Minibinder design against ribosomal protein uL22

The target was the bacterial large ribosomal subunit protein uL22.

Target sequence: MIAKAKAFFVRISPYKLRLVADLVRGKNAEEALRTIPFVNKKGAKIVGEVLKSAIANAMNEGDASLHEDELFISRIIVDGGPTMARFKAGAQGRVKPFKHRTSHICIELDRKKN

Starting binder sequence: SVEFFVPIREGLPRERVEAIVEEAVRGHPRISYRARFEPEKGRWYEQITVRIEPDDSPDEAAELIRQGREIAEEVARRIRQQ

Computed backbone of the complex, before any changes:
């Protein structure tokens, strides 16, 4: 593992976020970044931004021999976070209960070897 | 929340590092920072934390992550230039 990035408490269900994670697992990081903007699913922006953060963490280490195009997504994990009970205004001043699911996501990057 | 880690060059005064980070953060209400030692790497980092709250929409969270990443990259660049 060269670098990783995590985001906690993002407001999207683990199921929906895993759909996007599955599309990019194991792929070259730059290739995944090029395809994510065309993924029409909730969570694509989150996966894209966390992936960019993992790449930035790798590049911020300052290893001059490391090239961004050598990175691949070696591991991507989506865990369930807390479910938040919320209320919103309904008709005629009533309140309606609803729930927000949250997720935690971790993306790990590694360097490809020849 | 999302955390970013920028290695601190050995030999830079703490005041200089803090000035760089404070200037890059520019008082952003969701961003905090502190020095953090990482035992596995045996070196100091500036940890930059972007607060994401459960009520933030996914689009708002994505934008905050982008902002934090750009600040961390700016800090890393400026530290390397010292």
């Amino acid at each position: 593992m060269i670098a990783k990035a995590k985001a906690f408490f993002v407001r999207i269900s683990p199921y929906k976020l895993r759909l996007v994670a599955d599309l990019v697992r194991g792929k070259n990081a730059e290739e995944a970044l090029r395809t994510i903007p065309f993924v029409n699913k909730k969570g694509a922006k989150i996966v894209g931004e966390v992936l960019k953060s993992a790449i930035a963490n790798a590049m911020n280490e300052g290893d001059a021999s490391l090239h961004e195009d050598e990175l691949f997504i070696s591991r991507i994990i989506v865990d369930g976070g807390p479910t938040m009970a919320r209320f919103k205004a309904g008709a005629q001043g009533r309140v309606k209960p609803f729930k927000h699911r949250t997720s935690h996501i971790c993306i790990e990057l590694d360097r490809k070897k020849n | 929340s999302v955390e970013f880690f920028v290695p601190i060059r050995e030999g830079l005064p703490r005041e200089r590092v803090e000035a760089i980070v404070e200037e890059a953060v520019r008082g952003h209400p969701r961003i905090s920072y502190r020095a953090r030692f990482e035992p596995e790497k045996g070196r100091w980092y500036e940890q930059i934390t972007v607060r994401i709250e459960p009520d933030d929409s996914p689009d708002e969270a994505a934008e905050l992550i982008r902002q934090g990443r750009e600040i961390a990259e700016e800090v890393a660049r400026r530290i390397r230039q010292q």

All structures and binding changes described here came from a computational model assessing predicted interfaces, and none was measured.

The binder bearing F4N and Y45S was predicted to engage the target far less tightly than the starting design, the initial parent sequence. In the parent, F4 on the binder's first strand rested against target S53, while Y45 on the third strand lay against target E61 and hydrogen bonded to it. The variant could not be placed reliably on the target. Serine was probably too short to replace tyrosine, although either mutation could have contributed.

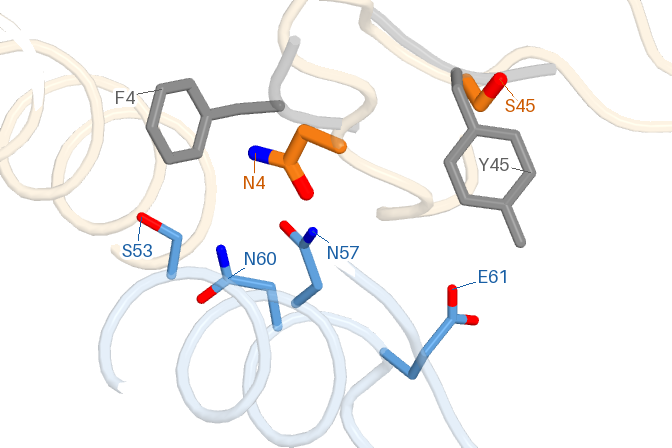
F4N and Y45S laid onto the parent's pose near target S53, N57, N60 and E61, with old side chains in gray, new ones in orange and target residues in blue. Here and below, any dashes link polar atoms that lie close in one sampled model; the text follows the consensus of the predictions, so the two can differ.

The modelled complex between the target and the P54K, D55Y variant was much weaker than the parent's. In this binder loop, P54 had sat against target F9 and M84, and D55 had made a salt bridge with target R86 and a backbone hydrogen bond to R11. No dependable binding mode emerged. Removing an acid and adding a lysine plausibly suited this arginine-bearing patch poorly.

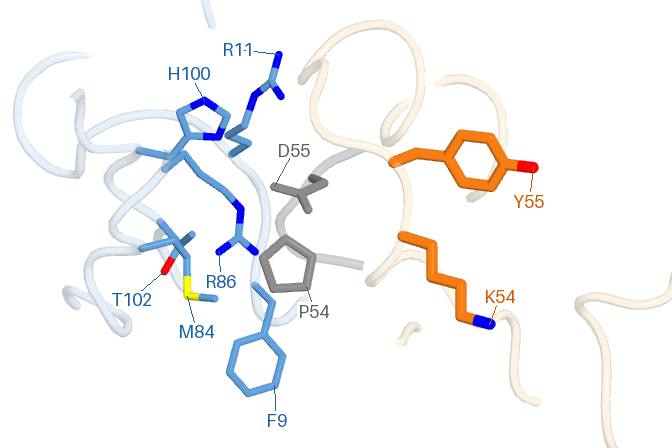
P54K and D55Y laid onto the parent's pose beside target F9, R11, M84, R86, H100 and T102.

Relative to the parent sequence, F4N with E73V seemed to favor complex formation in the model. F4 had leaned on target S53, whereas N4 only grazed S53 and N57. On the binder's second helix, E73 had rested on target A56, and V73 just brushed A56 and N60. Lighter contacts did not readily explain the gain, though asparagine may have suited its polar neighbors better than phenylalanine. Both mutations were carried forward in the new parent sequence.

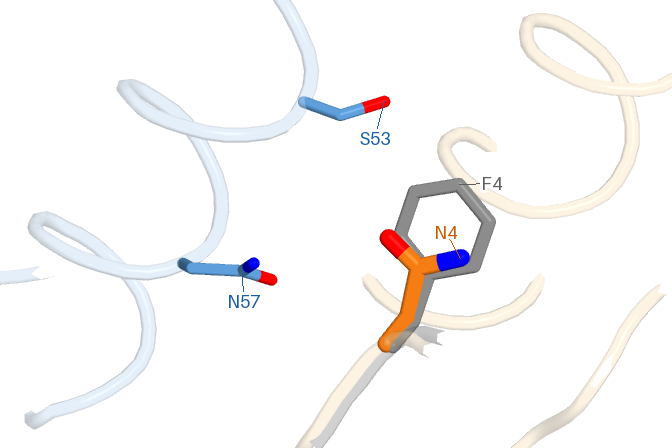
F4N beside target S53 and N57.

E3I with P7H was predicted to weaken binding greatly. On the binder's first strand, E3 had only skimmed target K6 and N57, while P7 had fitted against target N60 and E61. The variant's position on the target was uncertain. Histidine may have been too bulky for the space that proline filled, but its effect could not be separated from that of E3I.

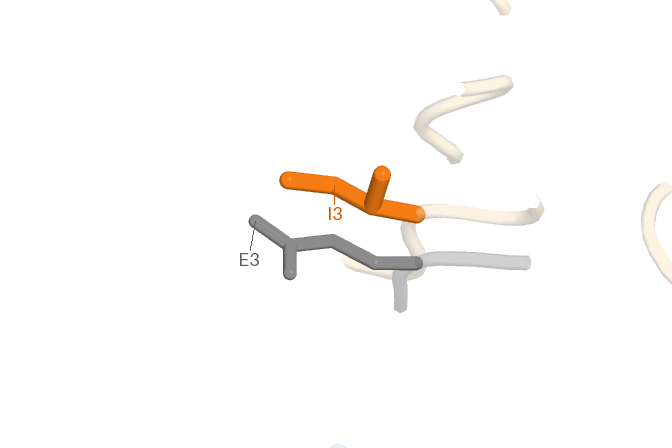
E3I laid onto the parent's pose, with no target residue near enough to be drawn.

The binder with K41Q and A61V was a weaker predicted hit than the parent sequence. Binder loop residue K41 had formed a salt bridge with target E61, and the neutral Q41 merely brushed target M1 and I2. On the second helix, valine at binder position 61 met target V10 and I46 more fully than alanine had, but binder P58 lost its contact with target R11. The added hydrophobic contact apparently did not make up for these losses.

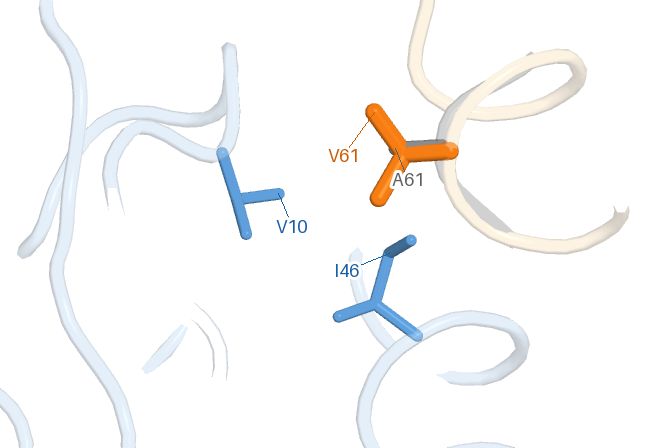
A61V next to target V10 and I46.

With V73R and R80M, computed binding came out weaker than for the parent sequence. These second-helix positions had lightly touched the target, V73 at A56 and N60 and R80 at M59 and N60, and neither replacement kept a steady contact. Binder F5, R43 and R69 gained hydrogen bonds to target N60, E61 and E49, respectively, while binder P7 came away from E61 and A76 from N60. The close fit around target N60 and E61 may have been worth more than the extra hydrogen bonds.

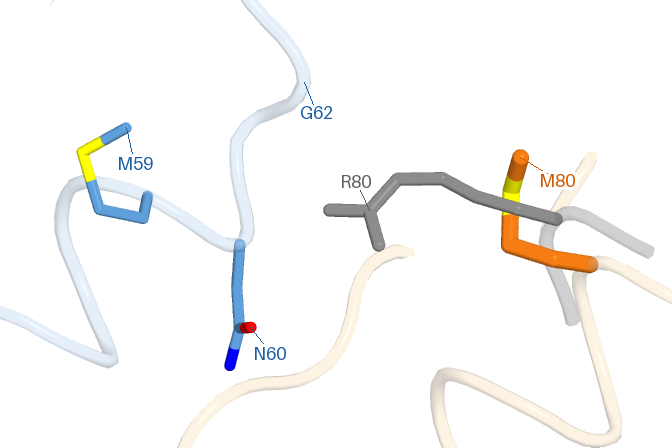
R80M near target M59, N60 and G62.

The binder bearing N4S and E53S was expected to engage the target about as tightly as the parent sequence, which was retained. Serine at binder position 4 kept a faint contact with target N57 and lost the one with target S53. At binder loop position 53, serine grazed target F9 just as glutamate had. Both positions seemed peripheral enough to accept a small polar residue.

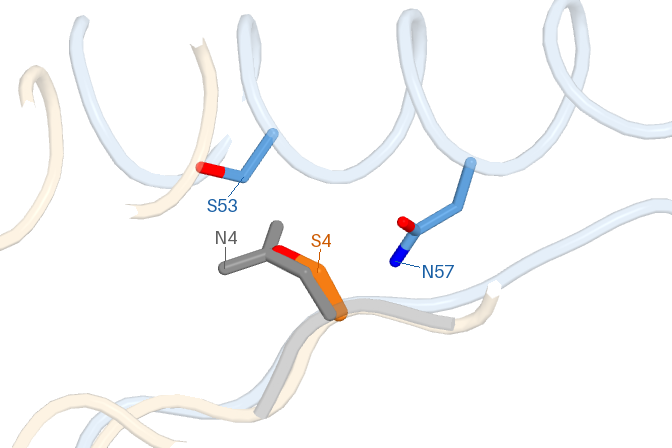
N4S beside target S53 and N57.

The complex between the target and the I52Y, I65Y variant was predicted to be far weaker than the parent's. Binder loop residue I52 had been in slight contact with target F8 and F9, and I65 on the second helix had lain against target E49. The model found no convincing placement for the variant. The larger aromatic rings may have crowded the interface or the binder's own core.

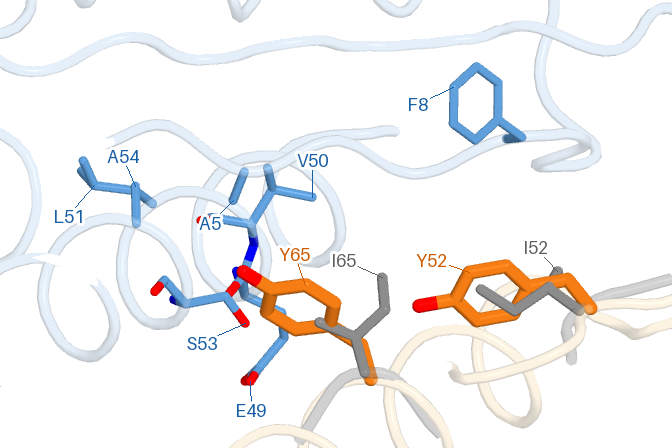
I65Y and I52Y laid onto the parent's pose among target A5, F8, E49, V50, L51, S53 and A54.

Relative to the parent sequence, S1A with D56K seemed to disfavor the modelled complex. Binder A1 kept the backbone hydrogen bond that S1 had made with target F8, and loop residue K56 skimmed target R11 as D56 had. However, binder V2 lost its contact with target A7, and binder P58 its contact with R11. Turning an acid into a base beside an arginine could have loosened this region, though S1A may also have played a part.

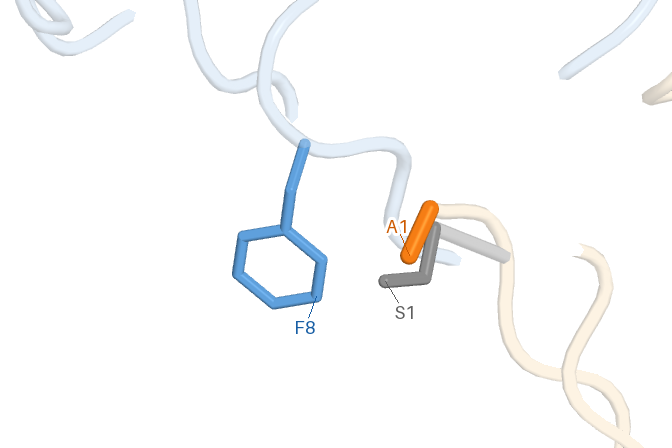
S1A next to target F8.

I65V with A72L was predicted to weaken binding sharply. On the binder's second helix, V65 still rested on target E49, and L72 pressed on target A56 where A72 had only grazed N60. Binder A62 and R66 gained contacts with target I46 and E49, respectively, but binder D59 lost its salt bridge with target K45 and A76 left target N60. Shrinking one side chain and enlarging another may have tilted the helix, costing contacts at both ends.

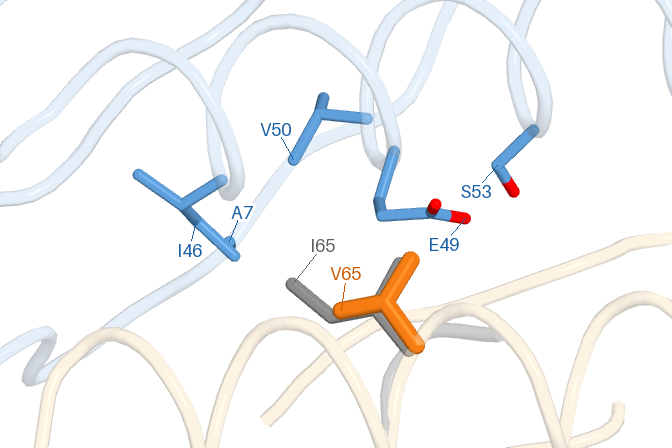
I65V among target A7, I46, E49, V50 and S53.

The binder with S1D and N4F ranked as a weaker predicted hit than the parent sequence. Binder D1 preserved the backbone hydrogen bond to target F8, and the restored F4 lay against target S53 again, replacing asparagine's light touch on S53 and N57. The contacts gave no clear cause. The result was consistent with a preference for a smaller polar residue at position 4, but the new charge at position 1 could equally have been responsible.

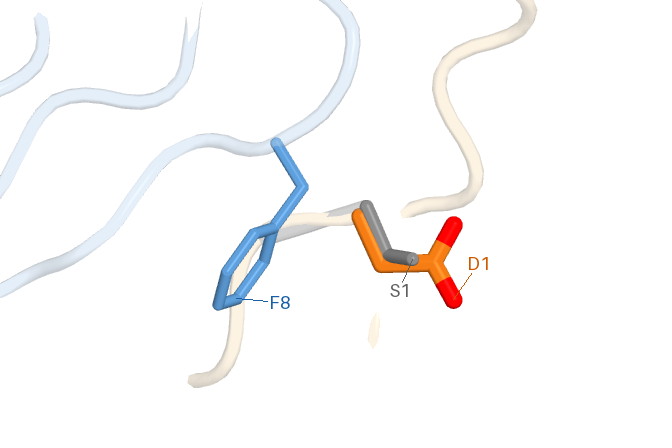
S1D next to target F8.

With N4S and R43N, modelled binding came out far weaker than for the parent sequence. Binder N4 had made only marginal contact with target S53 and N57, while R43 on the third strand had formed a salt bridge with target E61. The variant had no reliable docked position. Since N4S had been tolerated alongside E53S, the likelier cause was R43N, which removed both the charge and the reach needed to pair with E61.

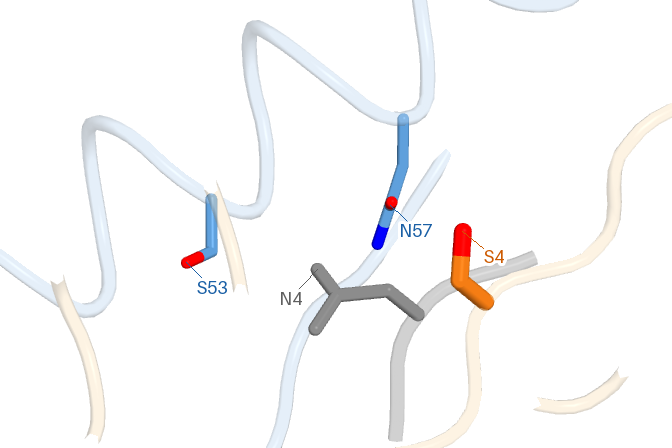
N4S laid onto the parent's pose near target S53 and N57.

The binder bearing K41P and Y45S was predicted to engage the target much less tightly than the parent sequence, and its placement was unresolved. Both mutations removed partners of target E61: the salt bridge from binder K41, and the hydrogen bond and ring contact from binder Y45. Proline may also have distorted the loop. This second large loss with Y45S suggested that the tyrosine mattered, although it was never changed alone.

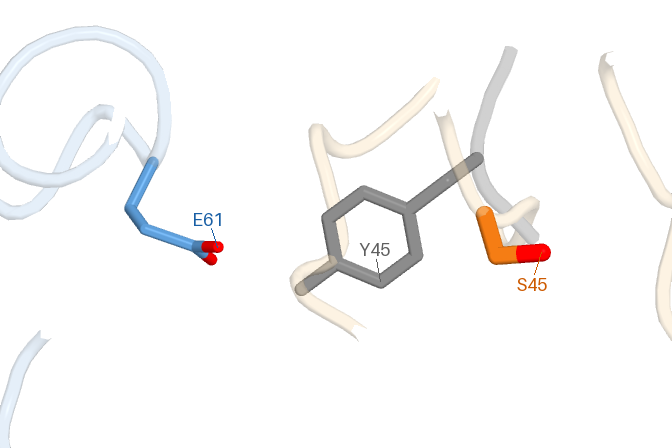
Y45S laid onto the parent's pose beside target E61.

The modelled complex between the target and the P54G, V73I variant held about as tightly as the parent's, and the parent sequence stayed in place. Binder G54 gave up proline's contact with target F9 and M84 and only brushed F9, R11 and T102. Binder I73 settled against target A56 more fully than valine had. These changes may have offset each other, or both may have been minor. Proline was evidently dispensable here, hinting that the earlier loss with P54K and D55Y came from the incoming lysine or from replacing D55.

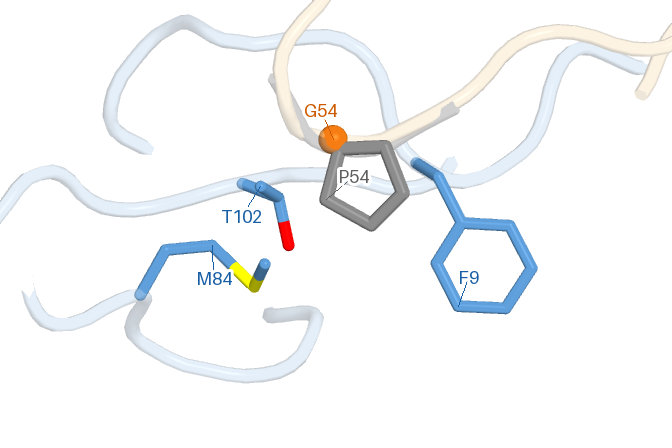
P54G near target F9, M84 and T102.

Relative to the parent sequence, E53R with I65T seemed to strongly disfavor complex formation in the model. Binder R53 lost glutamate's slight contact with target F9. Binder T65 only grazed target E49 and S53, whereas isoleucine had lain firmly against E49. Threonine was probably too small and polar for this site, though the charge reversal could also have hurt. Tyrosine, valine and threonine at position 65 had each accompanied a large predicted loss, suggesting a close fit for isoleucine.

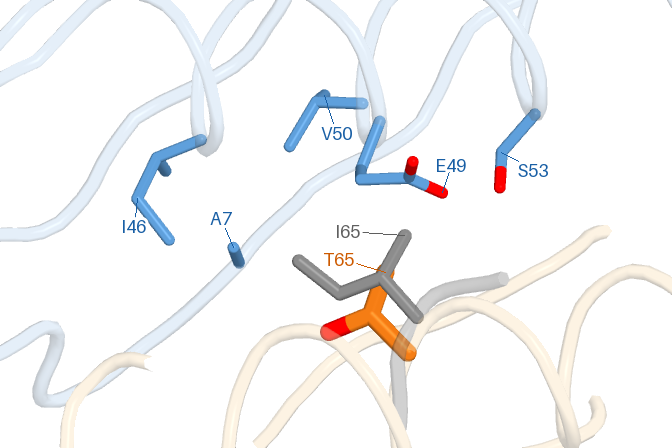
I65T among target A7, I46, E49, V50 and S53.

A62E with R69L was predicted to weaken binding severely. On the binder's second helix, A62 had sat against target K45 in the starting design. R69 had formed a salt bridge with target E49 and stretched across K52, S53 and A56, despite sharing a positive charge with K52. No trustworthy complex was obtained for the variant. Leucine could not supply that salt bridge, and glutamate may have been too large for position 62 or repelled by target E49.

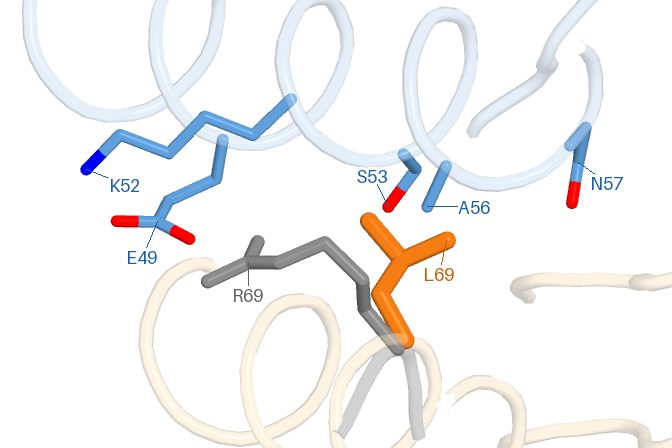
R69L laid onto the parent's pose near target E49, K52, S53, A56 and N57.

The binder with V2A and I71V was a stronger predicted hit than the parent sequence. On the binder's first strand, A2 rested on target A7 as valine had, while second-helix position 71 had no steady target contact before or after. Binder R69 gained a hydrogen bond to the backbone of target E49. The smaller side chains may have let the binder seat slightly differently, but neither could be credited alone. Both mutations were kept.

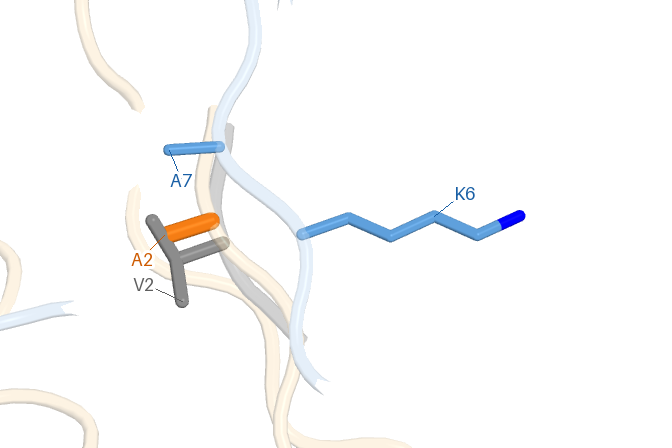
V2A beside target K6 and A7.

This variant was the best overall. It carried V2A, F4N, I71V and E73V, had a confidently modelled interface, and was predicted to bind far better than the starting design.

Final binder sequence: SAENFVPIREGLPRERVEAIVEEAVRGHPRISYRARFEPEKGRWYEQITVRIEPDDSPDEAAELIRQGREVAVEVARRIRQQ

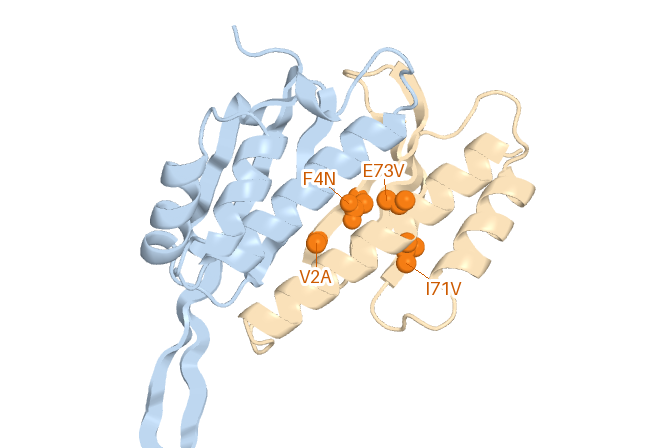
The final complex, with the target in pale blue, the binder in pale orange and side chains that differ from the start as orange spheres.

Overall, the predictions favored a binder that paired its first strand with the target's, through backbone hydrogen bonds from binder S1 to target F8 and from binder E3 to target K6. Alanine sufficed at binder position 2, and asparagine or serine suited position 4. Target E61 was best served by the long basic side chains of binder K41 and R43 and the ring and hydroxyl of Y45, with compact P7 against target N60 and E61.

Along the binder's second helix, the predictions favored isoleucine at 65 against target E49 and V50, arginine at 69 to pair with E49, alanine at 76 against target N60, and valine or isoleucine at 73. Acidic binder residues D55 and D59 matched target R86 and K45, and binder P58 lay against target R11. Because mutations came in pairs, these individual preferences remained inferences. The changes to avoid appeared to be removing partners of target E61 or E49, resizing binder I65, enlarging binder A62 or A72, and adding positive charge to binder loop positions 53 to 56.